The binder covered a patch of strands and adjoining loops on a class I SAM-dependent methyltransferase from Thermoplasmata. This surface was largely polar, with acidic side chains lying near a proline and several aromatic rings. The binder was a nanobody of 114 residues, and both chains are numbered sequentially, without an antibody numbering scheme.

Target sequence: MKESLYDIDVIHQRDMMFKKALDQLYNIYEIIFTNISFFAWLYMKFHEPSVKKEINFADIKKSDNVLHIGCGAIPYSLIIFSKDTQAQITGIDNQPQSITKAKKFIGDNKNIHIEQASGETYDVSPFDVILISYGVGDIEAVLKNTLNHLKKNGKIILRKPMTETTKYIDSVIKQHSIKKQKLLLSQESYLLMKQ

Starting nanobody: QVQLVESGGGLVQAEGSLRLSCLVSGDYFDDDAKGWYRQAPGKQREFVARIVTETFITYADSVRGRFTISKDNSKKTLYLQMGSLQPEDTAVYYCRLDDGVAYWGQGTQVTVSS

Predicted structure:
């Protein structure tokens, strides 16, 4: 009888400790998830003025088909382009983990399509405006592919850090750039057209 | 393994119509970007039309208003309805599927006579 009462009390305390541990795990998970989403939102808001400048810079219209090469895991440019222009926007990235996160971040936006692909070989001919992020794998191969297959009157927005360049990138800018502008965080954009 | 098989090409009079079909075998279709391309003799392959969803469709300027791309997910089939055909539309038409890698069909000939 004494052992029976003791066993019941021990079982109850164990169940309460498991419930408390589970509740604490859920609370920690919720804090991390909420903070990650908030930081992604802040990140987007800091970049929004620069992306709006690029929309105006390239005169992006609703009738345009837009591609972003190197859209990343937090594809803020796609969201801002879609919101401000209502254009059809495609984002590509060659990193599968980035694509998984980007699809989750975008959700069910009917104007945005995201797929895993390499900018070195992707068919750019359907697109009127192509945004290239500098941090994509082989930027020189991406630029070569894009310039070789860009449609007539197509536009490239090359987004890069102000301090990073190569001889090839400088030659492409010299040959094809029609406009330049500064962006936030020591970034710059060039508007390129096929001559 | 993905295979694309085009059909529905042939000879047609100017101002006529044709419907091309592309049967996709394999596990991919519904959410992948799909399209039609064409290559006339002595020319580079050129973009014709692309569909992602029924509300996410792109046409080349040369075919807008004359051609209609559509799909049937249950049949894993991509379509191109071509109307008001002109001799300049004469080409081999290729189906394409994009899923990280490009998959191409072998093509179907379309010939538009005067």
């Amino acid at each position: 009888m004494k052992e029976s009462l003791y066993d019941i009390d021990v079982i109850h305390q164990r169940d309460m400790m498991f419930k408390k541990a589970l509740d604490q795990l859920y609370n920690i998970y919720e804090i991390i998830f909420t903070n990650i989403s908030f930081f992604a939102w802040l990140y987007m808001k800091f970049h929004e003025p620069s992306v709006k400048k690029e929309i105006n810079f390239a005169d992006i219209k609703k009738s345009d088909n837009v591609l972003h090469i190197g859209c990343g895991a937090i594809p803020y440019s796609l969201i801002i382009f879609s919101k401000d222009t209502q254009a059809q926007i495609t984002g590509i990235d060659n990193q599968p983990q980035s694509i998984t996160k980007a699809k989750k971040f975008i959700g069910d936006n009917k104007n945005i399509h995201i797929e895993q692909a390499s900018g070195e070989t992707y068919d750019v001919s359907p697109f009127d405006v192509i945004l290239i992020s500098y941090g994509v794998g082989d930027i020189e191969a991406v630029l070569k592919n894009t310039l070789n297959h860009l449609k007539k009157n197509g536009k490239i927005i090359l987004r890069k850090p102000m301090t990073e360049t190569t001889k090839y990138i400088d030659s492409v800018i010299k040959q094809h750039s029609i406009k330049k502008q500064k962006l936030l965080l020591s970034q710059e954009s060039y508007l390129l057209m096929k001559q | 393994q993905v295979q694309l098989v085009e059909s529905g090409g042939g000879l047609v009079q100017a101002e006529g119509s044709l419907r091309l079909s592309c049967l996709v075998s394999g596990d991919y279709f519904d959410d992948d970007a799909k399209g039609w391309y064409r290559q006339a003799p002595g020319k580079q392959r050129e973009f014709v039309a692309r569909i992602v969803t029924e509300t996410f469709i792109t046409y080349a300027d040369s075919v807008r208003g004359r051609f209609t791309i559509s799909k049937d997910n249950s049949k894993k089939t991509l379509y191109l309805q071509m109307g008001s055909l002109q001799p300049e539309d004469t080409a081999v038409y290729y189906c394409r599927l994009d899923d990280g890698v490009a998959y191409w069909g072998q093509g179907t000939q379309v010939t538009v006579s005067s």

The structures were computed rather than measured, so every effect on binding is a prediction.

At the outset, the nanobody's CDR2 loop lay against target Q88 and H113. From its framework, Y37 hydrogen-bonded to target D123 and F47 rested on target P126. Each round changed the best design so far, called the reference.

Round 1 made R50→Q/T58→S in CDR2, where R50 had rested on target P126 and T58 had hydrogen-bonded to target N65. For this variant, the interface was predicted to bind far worse. No reliable pose emerged. Losing arginine's reach and charge may have mattered, but the two changes could not be separated.

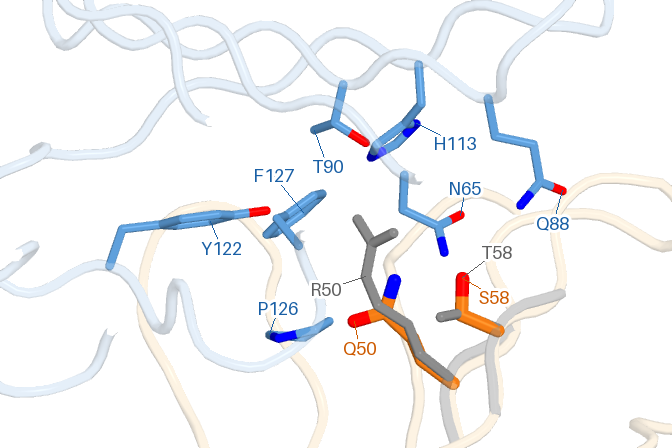
R50→Q/T58→S overlaid on the earlier pose near target N65 and P126, with old side chains gray, new ones orange and target residues blue. Each close-up shows one of several predicted models, with close polar atoms joined by dashes; a bond that most other predictions lack is treated as absent in the text.

Round 2 tried R50→Y/R96→F, replacing the arginines that touched target P126 and, from CDR3, target D123. The modeled pair appeared to impair binding severely. The nanobody could not be placed with confidence, perhaps because rigid, neutral rings were poor substitutes for flexible cations beside an acidic surface.

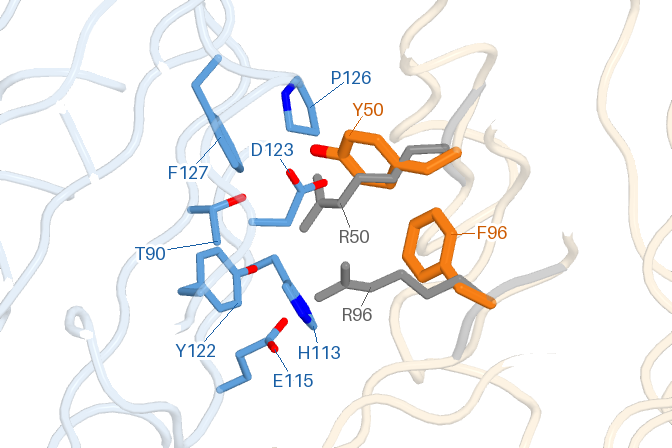
R50→Y/R96→F overlaid on the earlier pose near target D123 and P126.

Round 3 made D99→S at a CDR3 position with no lasting target contact. What this produced was tighter predicted binding, and the variant became the reference. Serine made no steady contact either, so any explanation is indirect: shedding a negative charge may have eased the approach to the acidic patch.

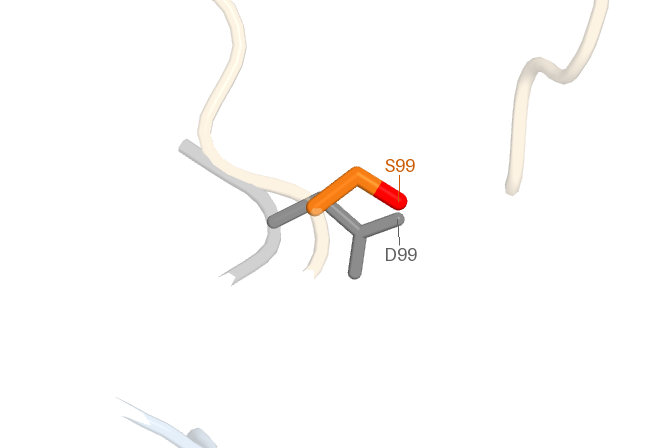
D99→S, with no target residue near enough to draw.

Round 4 tested F56→T in CDR2, where the ring had lain against target Q88, I89, N111, I112 and H113. Here the change sharply lowered predicted binding. No dependable pose remained, which suggested that a small polar side chain could not cover the surface spanned by phenylalanine.

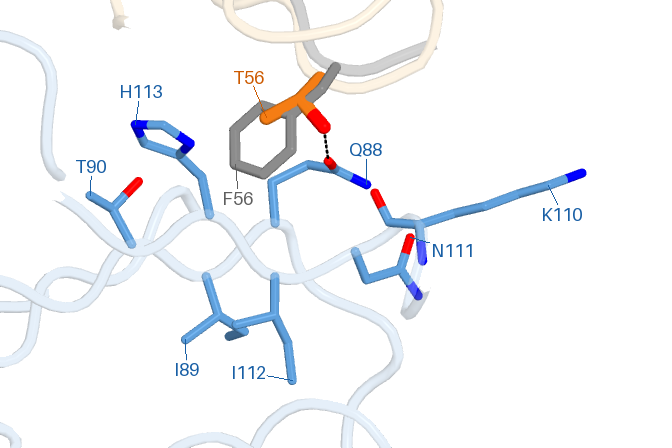
F56→T beside target Q88, I89, N111, I112 and H113.

Round 5 introduced F29→A in CDR1, at a residue without a steady partner on the target. Relative to the reference, computed binding improved, and the change was kept. Alanine likewise stayed out of steady contact, so the contacts did not explain the gain.

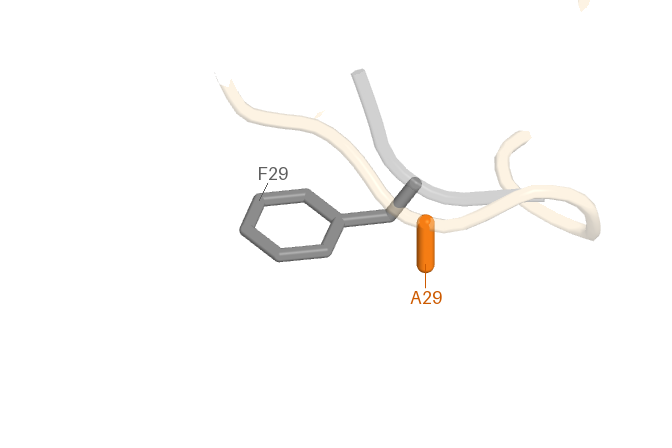
F29→A, with no target residue within drawing range.

Round 6 combined A33→T/F56→T. In CDR1, A33 had grazed target H113 and E115, while F56 had covered the patch around target Q88 and H113. Modeling suggested that the pair greatly loosened binding. The pose was uncertain, and since F56→T had done the same alone, little could be learned about A33→T.

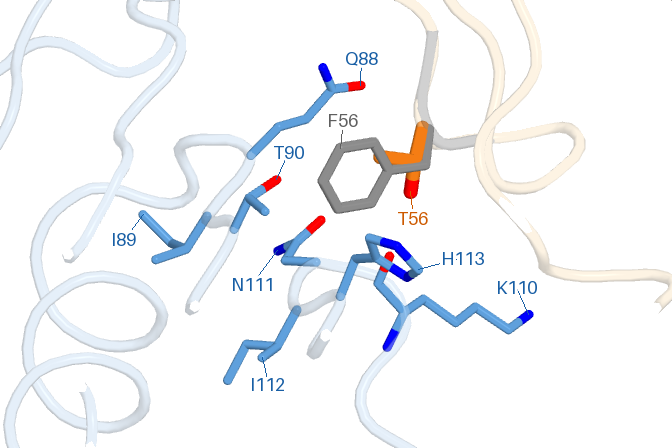
F56→T overlaid on the earlier pose near target Q88 and H113.

Round 7 made T58→Y/R96→M. In the reference, T58 hydrogen-bonded to target N65 and Q88, and R96 just brushed target D123. The variant's interface was predicted to bind much worse. No convincing arrangement was found. Tyrosine may have been too bulky for the space beside target N65, although its effect was not isolated.

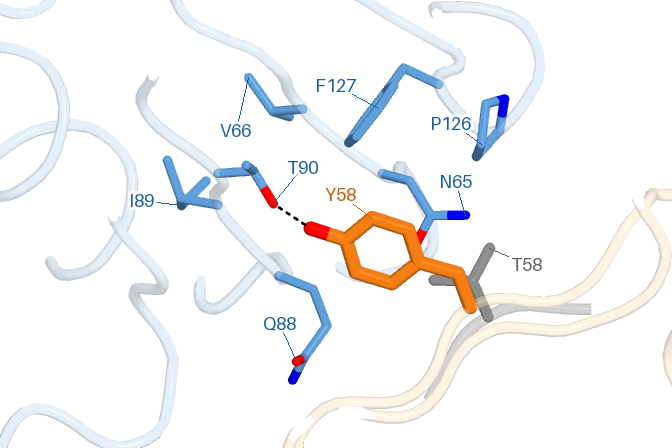
T58→Y near target N65 and Q88.

Round 8 paired I57→N/D98→S. In CDR2, I57 had made a backbone hydrogen bond to target Q88, and in CDR3, D98 had sat near the like charge of target E115. In the model the pair appeared to enhance binding, and both changes were carried forward. N57 kept the backbone bond, while S98 lay against target Y122 and bonded backbone to backbone with target D123. Target E115 lost a salt bridge to binder R50, but gained a hydrogen bond to the backbone of binder A33 and a like-charge contact with binder D32. Relief of repulsion at position 98 was a plausible contributor, though neither change was tested alone.

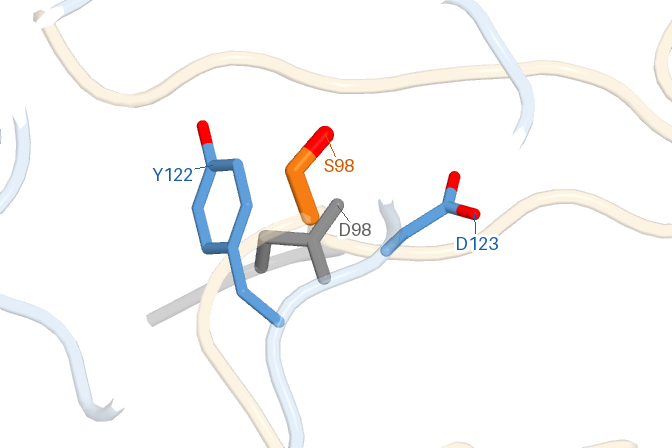
D98→S near target Y122 and D123, with the old binder overlaid on the new pose.

Round 9 tried D32→K/V52→P. D32 in CDR1 had touched target E115 despite their shared charge, and V52 in CDR2 had leaned on target H113. The pair produced far weaker predicted binding. No trustworthy pose resulted. Proline may have distorted CDR2, masking any benefit from reversing the charge.

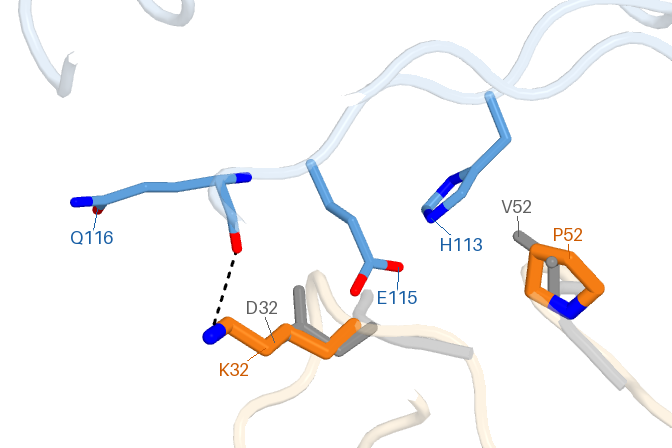
D32→K/V52→P near target H113, E115 and Q116.

Round 10 made R50→I/N57→S. By now R50 hydrogen-bonded to target T90 and Y122 and lay across P126 and F127, while N57 held its backbone bond to target Q88. Here the changes lowered computed binding steeply. The placement was unreliable, possibly because isoleucine's side chain could supply none of arginine's hydrogen bonds.

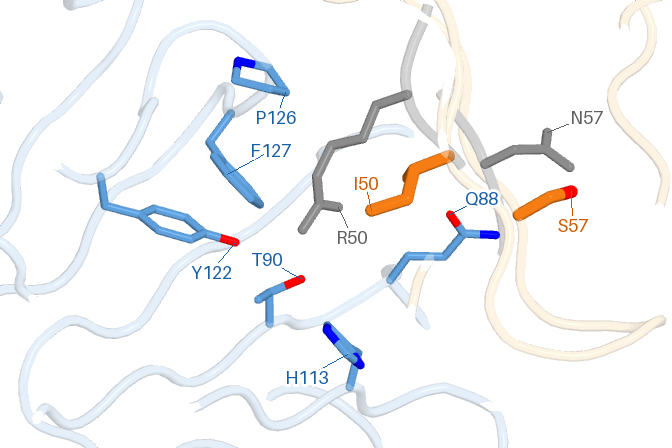
R50→I/N57→S near target Q88, T90, Y122 and P126.

Round 11 tested V101→H at a CDR3 position lacking regular target contact. Predicted binding persisted about unchanged, and the reference kept its valine. Histidine found no steady partner either, consistent with a position that contributed little to the interface.

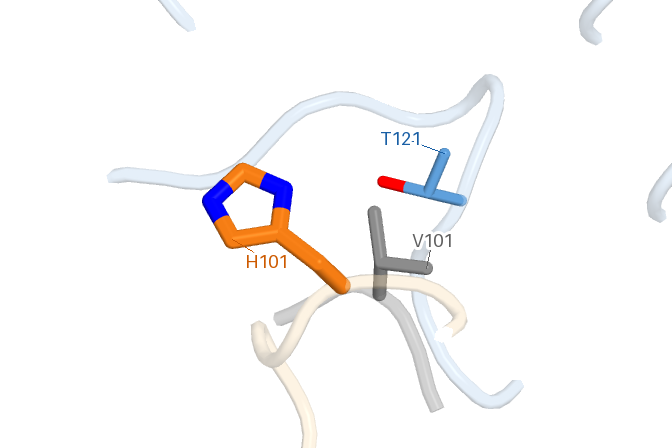
V101→H near target T121.

Round 12 combined R50→K/S98→V. R50 had engaged target T90, Y122, P126 and F127, and S98 had met target Y122 and D123. The modeling suggested much looser binding than in the reference. With no credible pose, the cause stayed open, but retaining a positive charge at position 50 was not enough in this pairing.

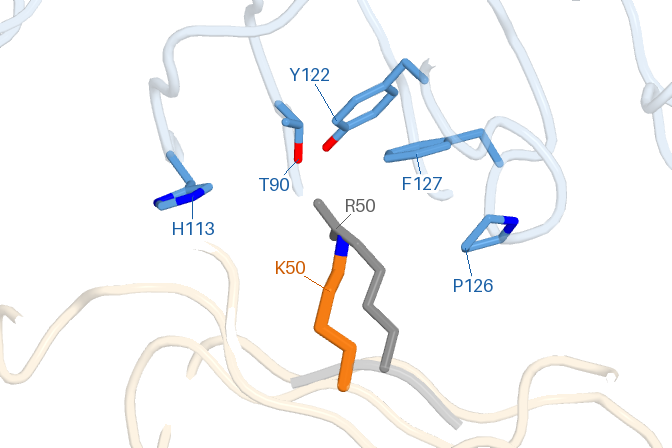
R50→K near target T90, Y122, P126 and F127.

Round 13 made R50→T alone, at the arginine that spanned target T90, Y122, P126 and F127. This interface was expected to bind far worse. Threonine made no lasting contact and the nanobody shifted, so that its D32 and A33 left target E115 while its F56 picked up target I89. The single change suggested that arginine's length and hydrogen-bonding tip helped hold the whole pose.

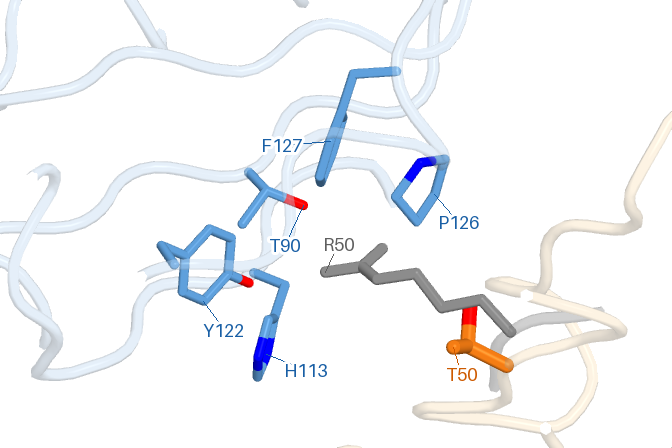
R50→T beside target T90, Y122, P126 and F127.

Round 14 tried T58→S/R96→S. T58 had touched and hydrogen-bonded to target N65, whereas R96 had only skimmed target T121 and D123. As modeled, the pair appeared to enhance binding, and it entered the reference. S58 lightly brushed target N65 and Q88, and S96 had no steady contact. Elsewhere, binder F47 gained target S125, binder F56 gained target I89, and binder S98 hydrogen-bonded to target E115, which parted from binder D32 and A33. The smaller side chains may have let neighboring residues settle more favorably and eased a repulsion, but neither change could take sole credit.

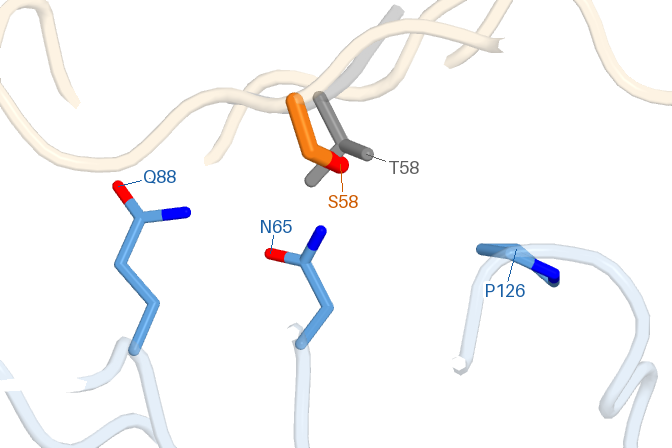
T58→S near target N65, Q88 and P126.

Round 15 made S98→G, at the serine now hydrogen-bonded to target E115. What this produced was much weaker computed binding. Glycine held no steady contact, although binder S99 came to rest on target Y122. Loss of the hydroxyl was a likely cause, perhaps compounded by a more flexible CDR3.

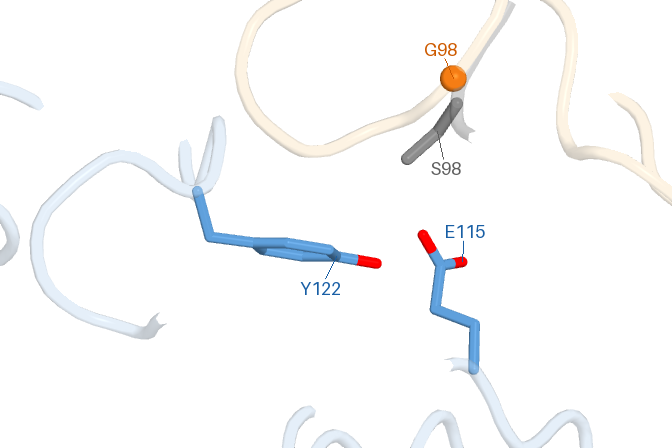
S98→G near target E115 and Y122.

Round 16 paired V52→Y/N57→Y, where V52 had contacted target H113 and the N57 backbone had bonded to target Q88. Here predicted binding fell a long way. The model gave no secure pose, and one or both large rings may have crowded CDR2 against the target's strands.

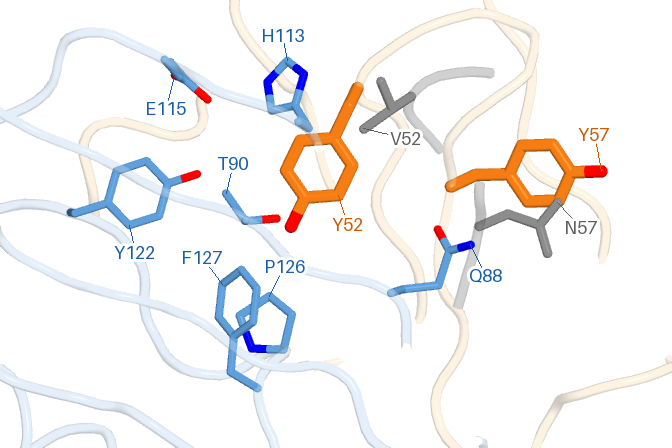
V52→Y/N57→Y near target Q88 and H113.

Round 17 tested N57→T, again at the residue whose backbone bonded to target Q88. Relative to the reference, predicted binding deteriorated. Threonine only grazed target Q88, and loss of the bond probably contributed. Both isoleucine and asparagine had supported it, so neither branching nor polarity alone explained the difference.

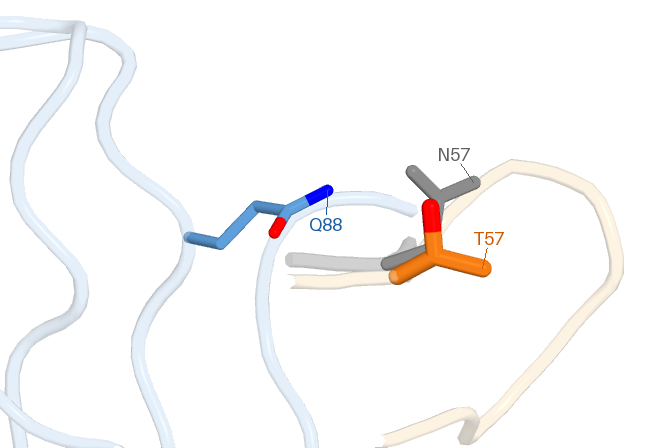
N57→T beside target Q88.

The best design was therefore the reference from round 14, carrying F29→A/I57→N/T58→S/R96→S/D98→S/D99→S. It was predicted to bind far better than the starting nanobody, and its interface was modeled with confidence.

Final nanobody: QVQLVESGGGLVQAEGSLRLSCLVSGDYADDDAKGWYRQAPGKQREFVARIVTETFNSYADSVRGRFTISKDNSKKTLYLQMGSLQPEDTAVYYCSLSSGVAYWGQGTQVTVSS

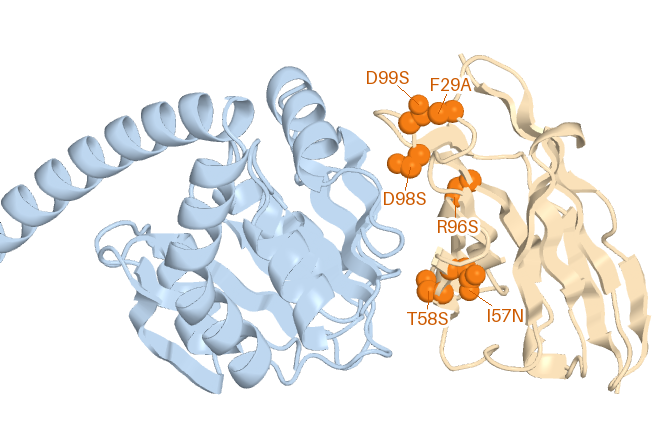
The whole final complex, with the target pale blue, the binder pale orange and side chains that differ from the start as orange spheres.

For this target, the predictions favored a binder anchored by CDR2. Its R50 supplied a long side chain that hydrogen-bonded to target T90 and lay over P126 and F127, and its F56 spread an aromatic ring across target Q88, I89 and N111 through H113. Beside them, a compact V52 met target H113 and N57 preserved the backbone bond to target Q88. In the framework, Y37 engaged target D123 and F47 covered target S125 and P126, though neither was varied.

Around these anchors, the predictions favored small, neutral binder residues: a serine at 98 able to hydrogen-bond to target E115, serines at 58 and 96 taken together, and, without steady contact, serine at 99 and alanine at 29. They argued against replacing R50 or F56, putting glycine at 98 or threonine at 57, and leaving acidic CDR3 residues near this acidic patch. On the weaker evidence of paired changes, they also discouraged proline at 52 and bulky rings at 52, 57 or 58.